User: The target is phosphatidylethanolamine-binding protein 1 from Ecdysozoa, identified by orthology to a human protein.

Target sequence: MIEEIFLSNHVSPDICNAPNDIVKVVYEECFVDLGKELTPTQVKNKPNVFFECDDSTYYTLVLTDPDAPSRKEPILGECKHWLVMNIPGNNVEKGETIAEYIGSGPPKGTGLHRYIFLVYKQKQKIDTTNETKASNRSRDDRLKWNVKEFSKKYDLDGPLYGNFYQAQYDDYVPILHAQLGSGPQKTN

Starting minibinder sequence: QKSPLEQAKEIIALFDEPDANPRRIMYMLAKLLDAVDKNDPGNHEAKNMLRTGIDYAAEKQAEVDAAQ

Predicted starting complex, target first:
Amino acid sequence: MIEEIFLSNHVSPDICNAPNDIVKVVYEECFVDLGKELTPTQVKNKPNVFFECDDSTYYTLVLTDPDAPSRKEPILGECKHWLVMNIPGNNVEKGETIAEYIGSGPPKGTGLHRYIFLVYKQKQKIDTTNETKASNRSRDDRLKWNVKEFSKKYDLDGPLYGNFYQAQYDDYVPILHAQLGSGPQKTN
Amino acid sequence: QKSPLEQAKEIIALFDEPDANPRRIMYMLAKLLDAVDKNDPGNHEAKNMLRTGIDYAAEKQAEVDAAQ
Repeated sequence: MIEEIFLSNHVSPDICNAPNDIVKVVYEECFVDLGKELTPTQVKNKPNVFFECDDSTYYTLVLTDPDAPSRKEPILGECKHWLVMNIPGNNVEKGETIAEYIGSGPPKGTGLHRYIFLVYKQKQKIDTTNETKASNRSRDDRLKWNVKEFSKKYDLDGPLYGNFYQAQYDDYVPILHAQLGSGPQKTN
Repeated sequence: QKSPLEQAKEIIALFDEPDANPRRIMYMLAKLLDAVDKNDPGNHEAKNMLRTGIDYAAEKQAEVDAAQ
């Protein structure tokens, strides 16, 4: 029961209302399974995402980590790992990417972080001109986010679907941190 | 007055003190990051250093906790 799992893992009600159904998230050699542990190496590349949709409707896909830099002291949480708006039906590749996908980067020794996938239904196509885009080469515009406030801002329905994995440090993490620290610098 | 980048470097240097307290350093870095986000949001170099420092503080605090 996804609702019970979201409640018992303290994802709901704090981060979001509990979804009723699972979003299917498939990585190259694994899949997301309601809080099971995956490694940063396993999730380094963008996954395939599947959910039932109304073909005439737009959806928003979120991947958020509330546990930055640690679940014990999450003073930079939430970290926005992926945000795609204006997805026509379930065709994520045709949506508007606001935050480019980044994999898991939990600091060494900080334990398991929760990485939460959420799918919301939009009431209409959204004007995104005021949303600052986040590059996969920078931590700018990713931290101290709040998906609940974001969903209220755009009057989103849901989340309709959810899933999550947990991950802790592995040898990919320094590679990701270097990628995010060497990102483009904005001068204006 | 010291620039945000100079202030960040001074706080990070506290990790090298014999009685370094990583949790205290973490909150000092977070406070400065909040100020930079509000008053100097285009200062990406300072913000990157502060975020990296907060991650490092979390790692050092985890080492302290494991040794207890």

Expert: The structures here are computed, so every effect on binding is a prediction rather than a measurement.

User: What does R51Y/E59Q do to the binder? In helix 3, R51 lies against the target's R139, D140 and L143, forming a salt bridge with D140. E59 touches the target's P107 and K108 and hydrogen-bonds to the K108 backbone.

Expert: The modelled interaction gets much stronger, and this mutant becomes the template, the design that further substitutions build on. Y51 still rests on R139 and L143 and hydrogen-bonds to D140, while Q59 keeps only its contact with K108. An aromatic ring may cover L143 well without placing a positive charge beside R139, though either substitution could account for the gain.

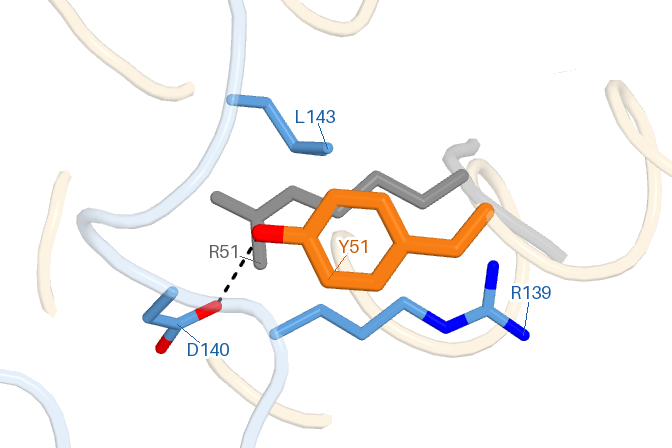
R51Y is shown with the old side chain in gray, the new one in orange and target residues R139, D140 and L143 in blue. Throughout, dashed lines are the polar contacts of just the one model drawn; the text goes by what most predictions agree on, which may be fewer bonds.

User: What about D55W/Q59N? The binder's D55 sits against the target's P107 and pairs with R139, while Q59 touches K108.

Expert: It ranks far worse, so the template stays. W55 reaches the target's A68, P69, L76, P107, H177 and the G105 backbone, and N59 hydrogen-bonds to the K108 backbone. The salt bridge to R139 is gone, however, and the broader contact apparently cannot make up for it.

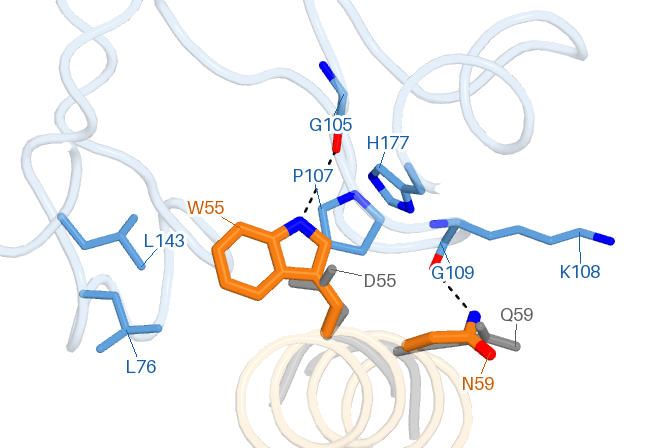
D55W/Q59N is shown with target residues including L76, P107, K108 and H177.

User: How does A30E/K47R fare? A30, in helix 2, only grazes the target's I75, and K47, in helix 3, has little contact with its D140.

Expert: Predicted affinity decreases sharply, and the template is kept. E30 meets I75 and forms a salt bridge with the target's K144, R47 pairs with D140, and the binder shifts position. A carboxylate beside hydrophobic I75 may be a poor fit, so new salt bridges need not mean a better interface.

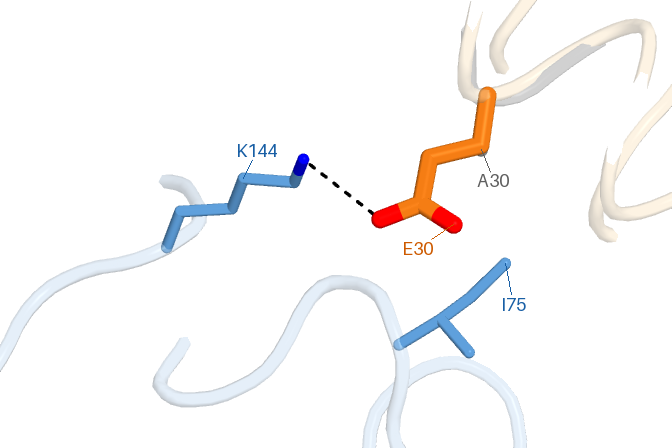
A30E is shown beside the target's I75 and K144.

User: And M26Q/D34H, both in helix 2? M26 rests on the target's I75, and D34 forms a salt bridge with its K144.

Expert: The calculation strongly disfavors this mutant. Q26 still touches I75, but H34 hardly reaches K144, and the binder's Y27 loses its own contact with I75. The likely costs are a more polar cover for a hydrophobic residue and the loss of a charge pair.

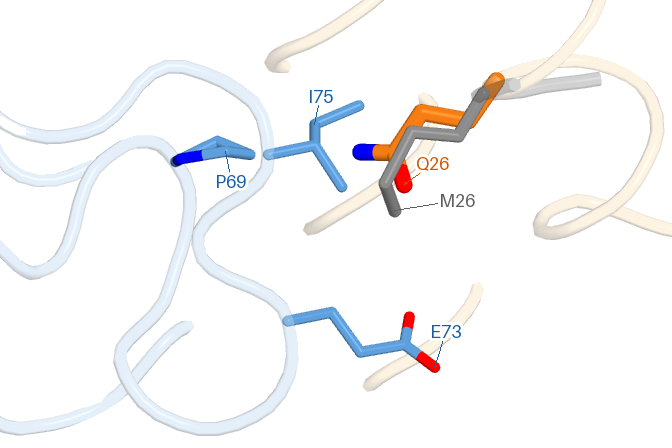
M26Q is shown near the target's P69, E73 and I75.

User: What happens with I54V/D55N? I54 nestles against the target's P69 and L76, and D55 contacts P107 and R139.

Expert: The predicted effect is large and negative. V54 retains the same partners and N55 stays on P107, but the R139 salt bridge disappears, as does the hydrogen bond from the binder's Y51 to D140. Neutralizing position 55 is a plausible cause, although the smaller valine may contribute.

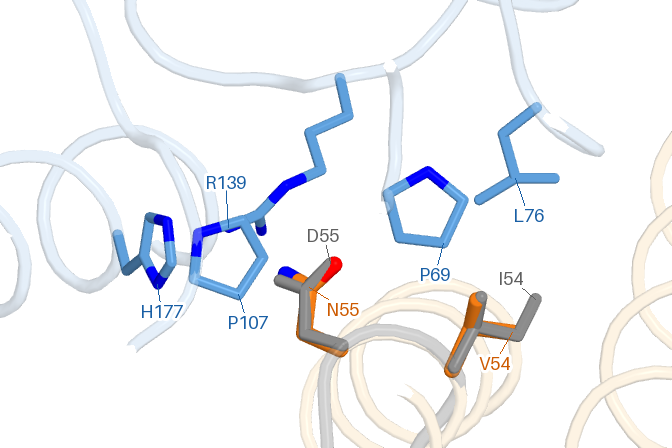
I54V/D55N is shown with the target's P69, L76, P107 and R139.

User: What does K47R/G53A/A62M do? K47 brushes the target's D140, G53 has no steady contact, and A62 just skims the target's G109.

Expert: Predicted affinity increases, and this mutant is the new template. R47 lies along D140 and forms a salt bridge with the target's D141, while M62 reaches its K72 and T110. A53 makes no steady contact but may stabilize the helix. Elsewhere, the binder's D37 pairs with K144, and its H44 and Y51 settle against D140.

The credit cannot be divided among these substitutions. Still, K47R also appears in the poorly ranked A30E/K47R, which suggests that A30E is the liability there.

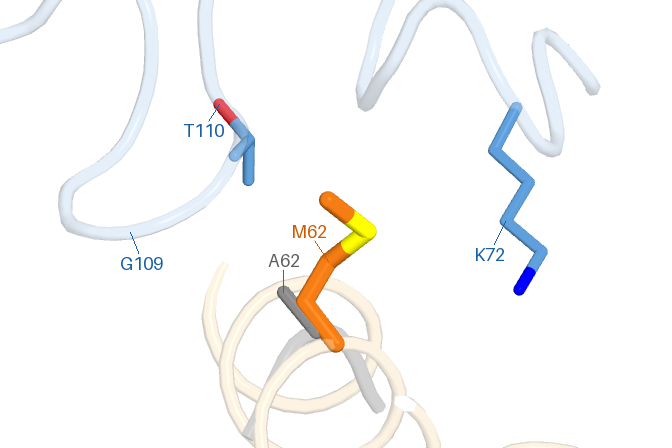
A62M is shown with the target's K72, G109 and T110.

User: How about R47P/N48K? R47 now contacts the target's D140 and D141, and N48 lightly touches its L180 and G181.

Expert: This ranks far below the template, and the model cannot place the binder reliably, so there are no new contacts to interpret. Proline removes the charge that pairs with D141 and probably disrupts helix 3. The effect of K48 cannot be separated from that.

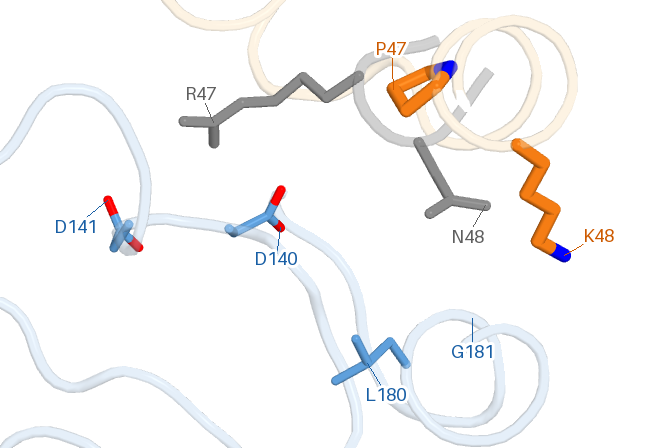
R47P/N48K is shown with the target's D140, D141, L180 and G181.

User: What of R23Y/T52D/M62L? R23 forms a salt bridge with the target's E73 but lies near the like-charged K72. T52 only grazes R139, and M62 rests on K72 and T110.

Expert: The modelled interaction gets weaker, and the template stands. Y23 hydrogen-bonds to K72 and touches E73. D52 pairs with R139 and reaches the target's S182, Q185 and G183 backbone, while L62 keeps only T110. The binder's I54 gains I75, but its Y27 loses E73 and I75, and H44 no longer lies against D140. These losses, with that of the E73 salt bridge, seem to outweigh the gains.

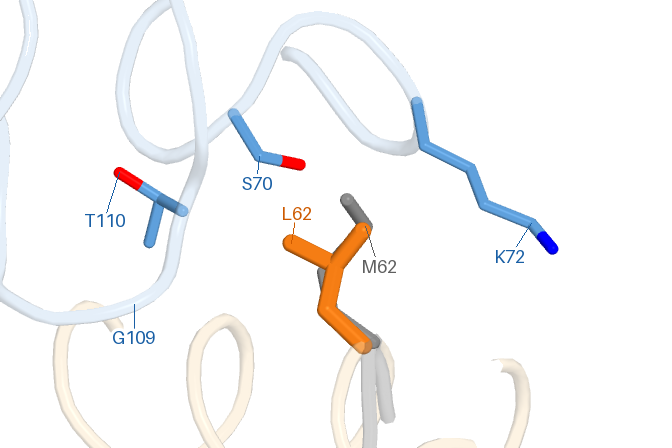
M62L is shown with the target's S70, K72, G109 and T110.

User: What comes of R47H/Y51E/I54Y? R47 pairs with the target's D141, Y51 contacts R139, D140 and L143, and I54 sits on P69 and L76.

Expert: It is heavily disfavored by the calculation, with no dependable binding arrangement. The reasons are therefore guesses from chemistry: histidine carries little of arginine's charge, glutamate brings a negative charge close to D140, and tyrosine may be too bulky for position 54.

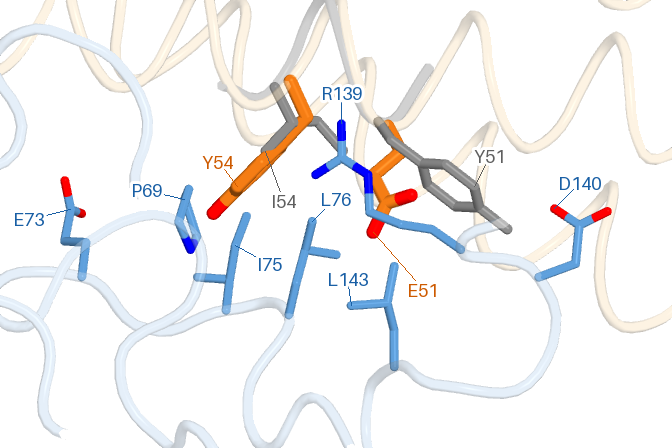
Y51E/I54Y is overlaid on the template's pose, with target residues including P69, L76, D140 and L143.

User: And R23E/D37E/I54V? R23 pairs with the target's E73 and D37 with its K144, while I54 touches P69 and L76.

Expert: Predicted affinity drops steeply, and the binder's position is uncertain. E23 would face the like-charged E73, which seems more disruptive than lengthening the acid at position 37. I54V again appears in a poor mutant, but its own effect remains unresolved.

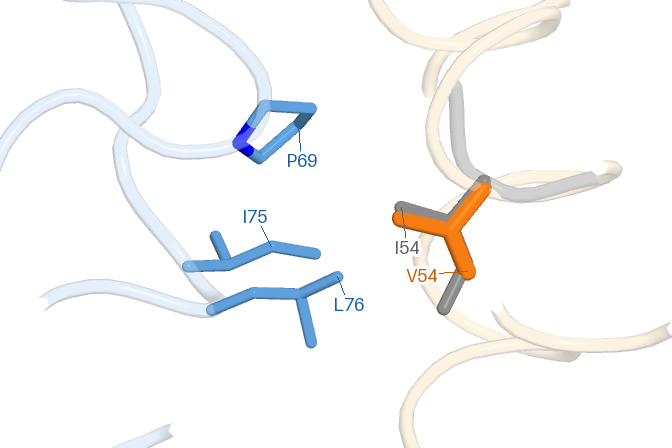
I54V is overlaid on the template's pose beside the target's P69, I75 and L76.

User: What does H44R/M62S change? In the template, H44 hydrogen-bonds to the target's S138 and D140 and to the backbone of G181 and G183, and also touches P184. M62 lies on K72 and T110.

Expert: The predicted effect is negative. R44 bonds to S138 and forms a salt bridge with D140 but gives up the loop from G181 to P184. S62 trades methionine's contacts for a hydrogen bond to the G109 backbone. The binder's D65 moves against K72, but its R47 loses D141 and Y51 fits less closely on D140. Histidine's compact ring may bridge these target loops better than arginine, though the shorter S62 could also explain the decline.

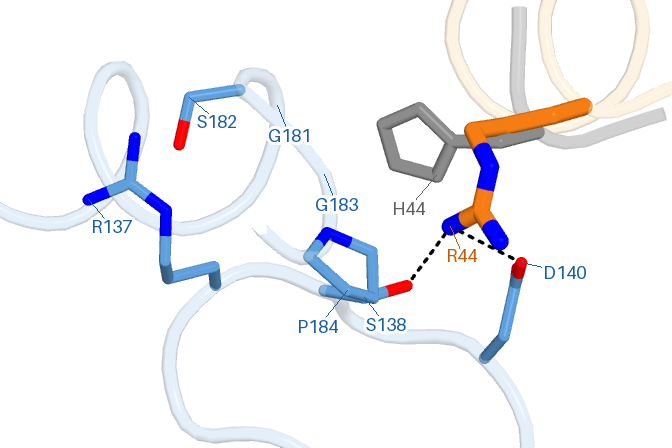
H44R is shown with target residues including S138, D140, G181, G183 and P184.

User: How does D55F/A58N do? D55 touches the target's P107 and pairs with R139, and A58 sits against its P69.

Expert: The mutant ranks much worse and yields no trustworthy model of the complex. Like tryptophan and asparagine, phenylalanine at position 55 cannot form the R139 salt bridge. N58 may also crowd P69 with a larger, polar group.

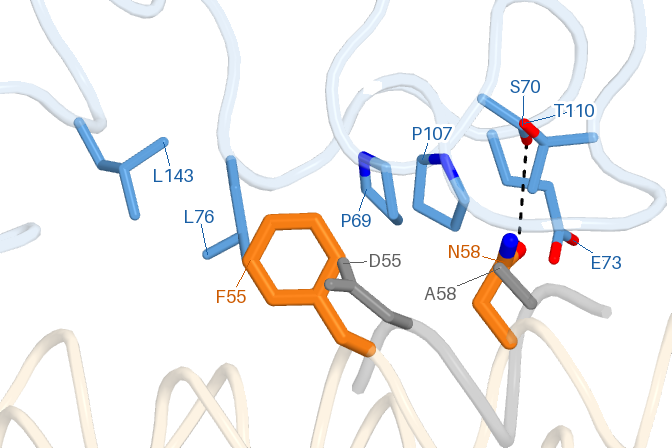
D55F/A58N is shown with target residues including P69, L76 and P107.

User: What about Y27L/Y51L/Q59E? Y27 hydrogen-bonds to the target's E73 and leans on I75. Y51 hydrogen-bonds to D140 and covers R139 and L143, and Q59 touches K108.

Expert: The modelled interaction becomes far weaker. L27 has no steady contact, L51 keeps R139 and L143 but loses D140, and E59 stays against K108. The binder's D37 and R47 also lose their salt bridges, and H44 loosens from D140. The tyrosines probably matter because they combine a broad ring with a hydrogen-bonding tip, which leucine lacks.

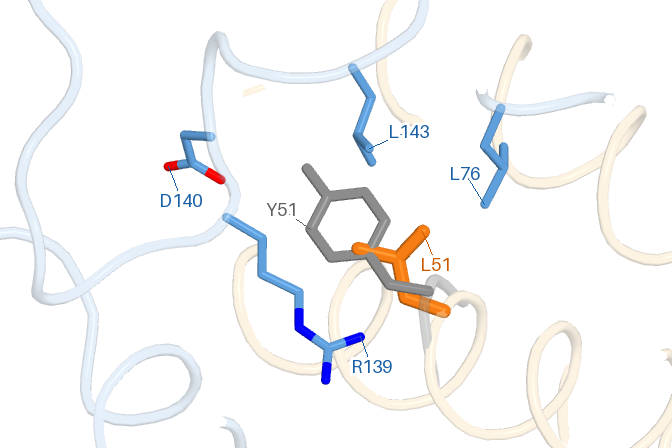
Y51L is shown with the target's L76, R139, D140 and L143.

User: And Y27H/M62S/D65Y? Y27 contacts the target's E73 and I75, M62 touches K72 and T110, and D65 forms a salt bridge with K72.

Expert: Predicted affinity decreases. H27 and S62 make only glancing contacts, while Y65 lies against K72 and hydrogen-bonds to E73. The binder's M26 gains E73, but H44 loosens from D140 and P184, and R47 loses D141. Y65 apparently cannot offset the shorter side chains at 27 and 62 and the lost K72 salt bridge.

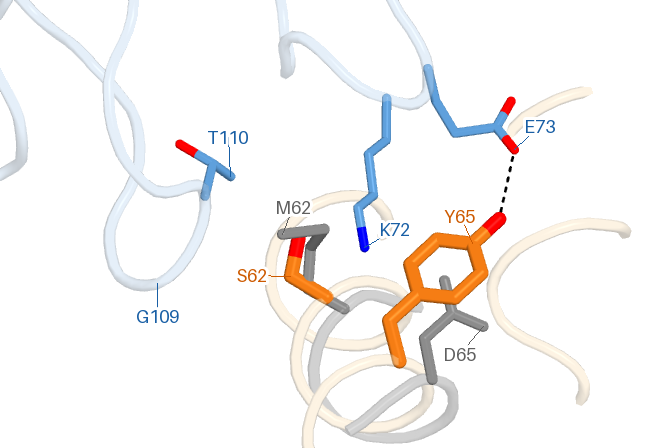
M62S/D65Y is shown with the target's K72, E73, G109 and T110.

User: What does R23Y/Y51L give? R23 pairs with the target's E73, and Y51 sits on R139, D140 and L143.

Expert: It falls far behind the template in the ranking, and no reliable placement emerges. Each substitution appears in an earlier disfavored mutant that still has a defined interface. Removing the E73 salt bridge and the D140 hydrogen bond together may loosen both helices at once.

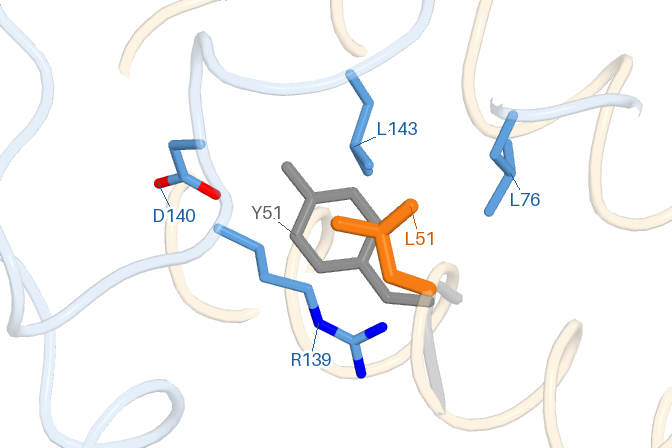
Y51L is overlaid on the template's pose with the target's L76, R139, D140 and L143.

User: How about R23D/D37N/R47F? These binder residues form salt bridges with the target's E73, K144 and D141, respectively.

Expert: The predicted effect is strongly negative, and the model leaves the binder's position unsettled. None of the replacements can keep its salt bridge, and D23 would put an acid next to E73. Lost charge complementarity is the likely explanation.

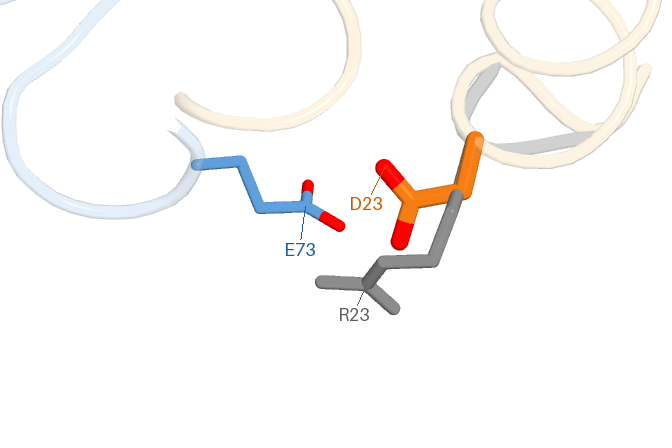
R23D is overlaid on the template's pose beside the target's E73.

User: What happens with D34G/D55E? D34 pairs with the target's K144, and D55 contacts P107 and pairs with R139.

Expert: It ranks worse, so the template is unchanged. E55 preserves both contacts, but G34 scarcely reaches K144. The binder's D37 also loses K144, and its H44 and Y51 loosen from D140. Glycine may be the main cost, since it removes a charge and tends to destabilize helices, but the longer E55 could contribute.

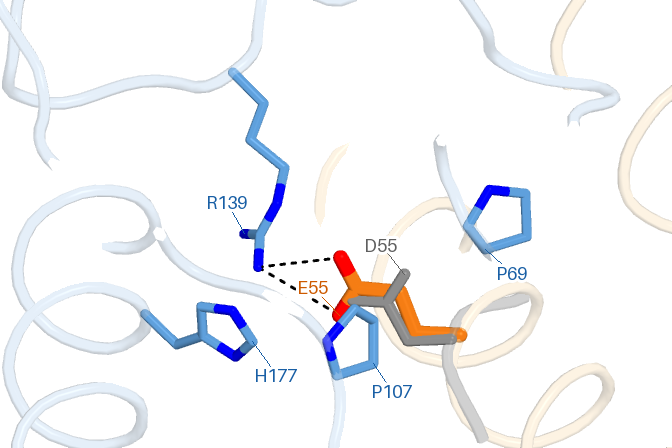
D55E is shown with the target's P69, P107, R139 and H177.

User: Which design is best overall, and what does this target want from a binder?

Expert: The best carries K47R/R51Y/G53A/E59Q/A62M. It ranks far above the starting design, and its interface is predicted with confidence.

Final sequence: QKSPLEQAKEIIALFDEPDANPRRIMYMLAKLLDAVDKNDPGNHEARNMLYTAIDYAAQKQMEVDAAQ

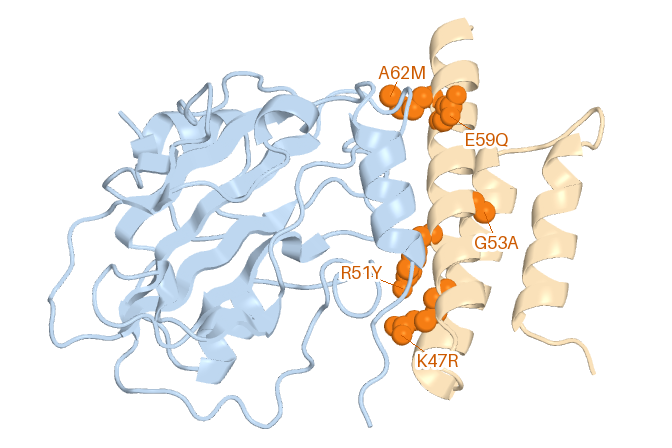
The final complex is shown with the target in pale blue, the binder in pale orange and the side chains that differ from the start as orange spheres.

The predictions favor a binder that matches the target's scattered charges and covers the hydrophobic spots between them, although substitutions always come in groups, so each position's role is inferred.

On helix 2, they favor a positive R23 for the target's E73, M26 and Y27 against I75, a small residue at 30, and acids at 34 and 37 for K144.

On helix 3, H44 bridges the target's S138, D140 and the loop around G183, and R47 pairs with D141. Y51 covers R139 and L143 while bonding to D140. I54 and a small A58 fit against P69, with I54 also touching L76. D55 supplies an acid for R139, Q59 lies on K108, a long M62 reaches K72 and T110, and D65 pairs with K72.

The calculations argue against acids at 23, neutral or bulky residues at 55, leucine in place of either tyrosine, and proline or glycine at these helical contact positions. They also disfavor new contacts that come at the expense of the established ones.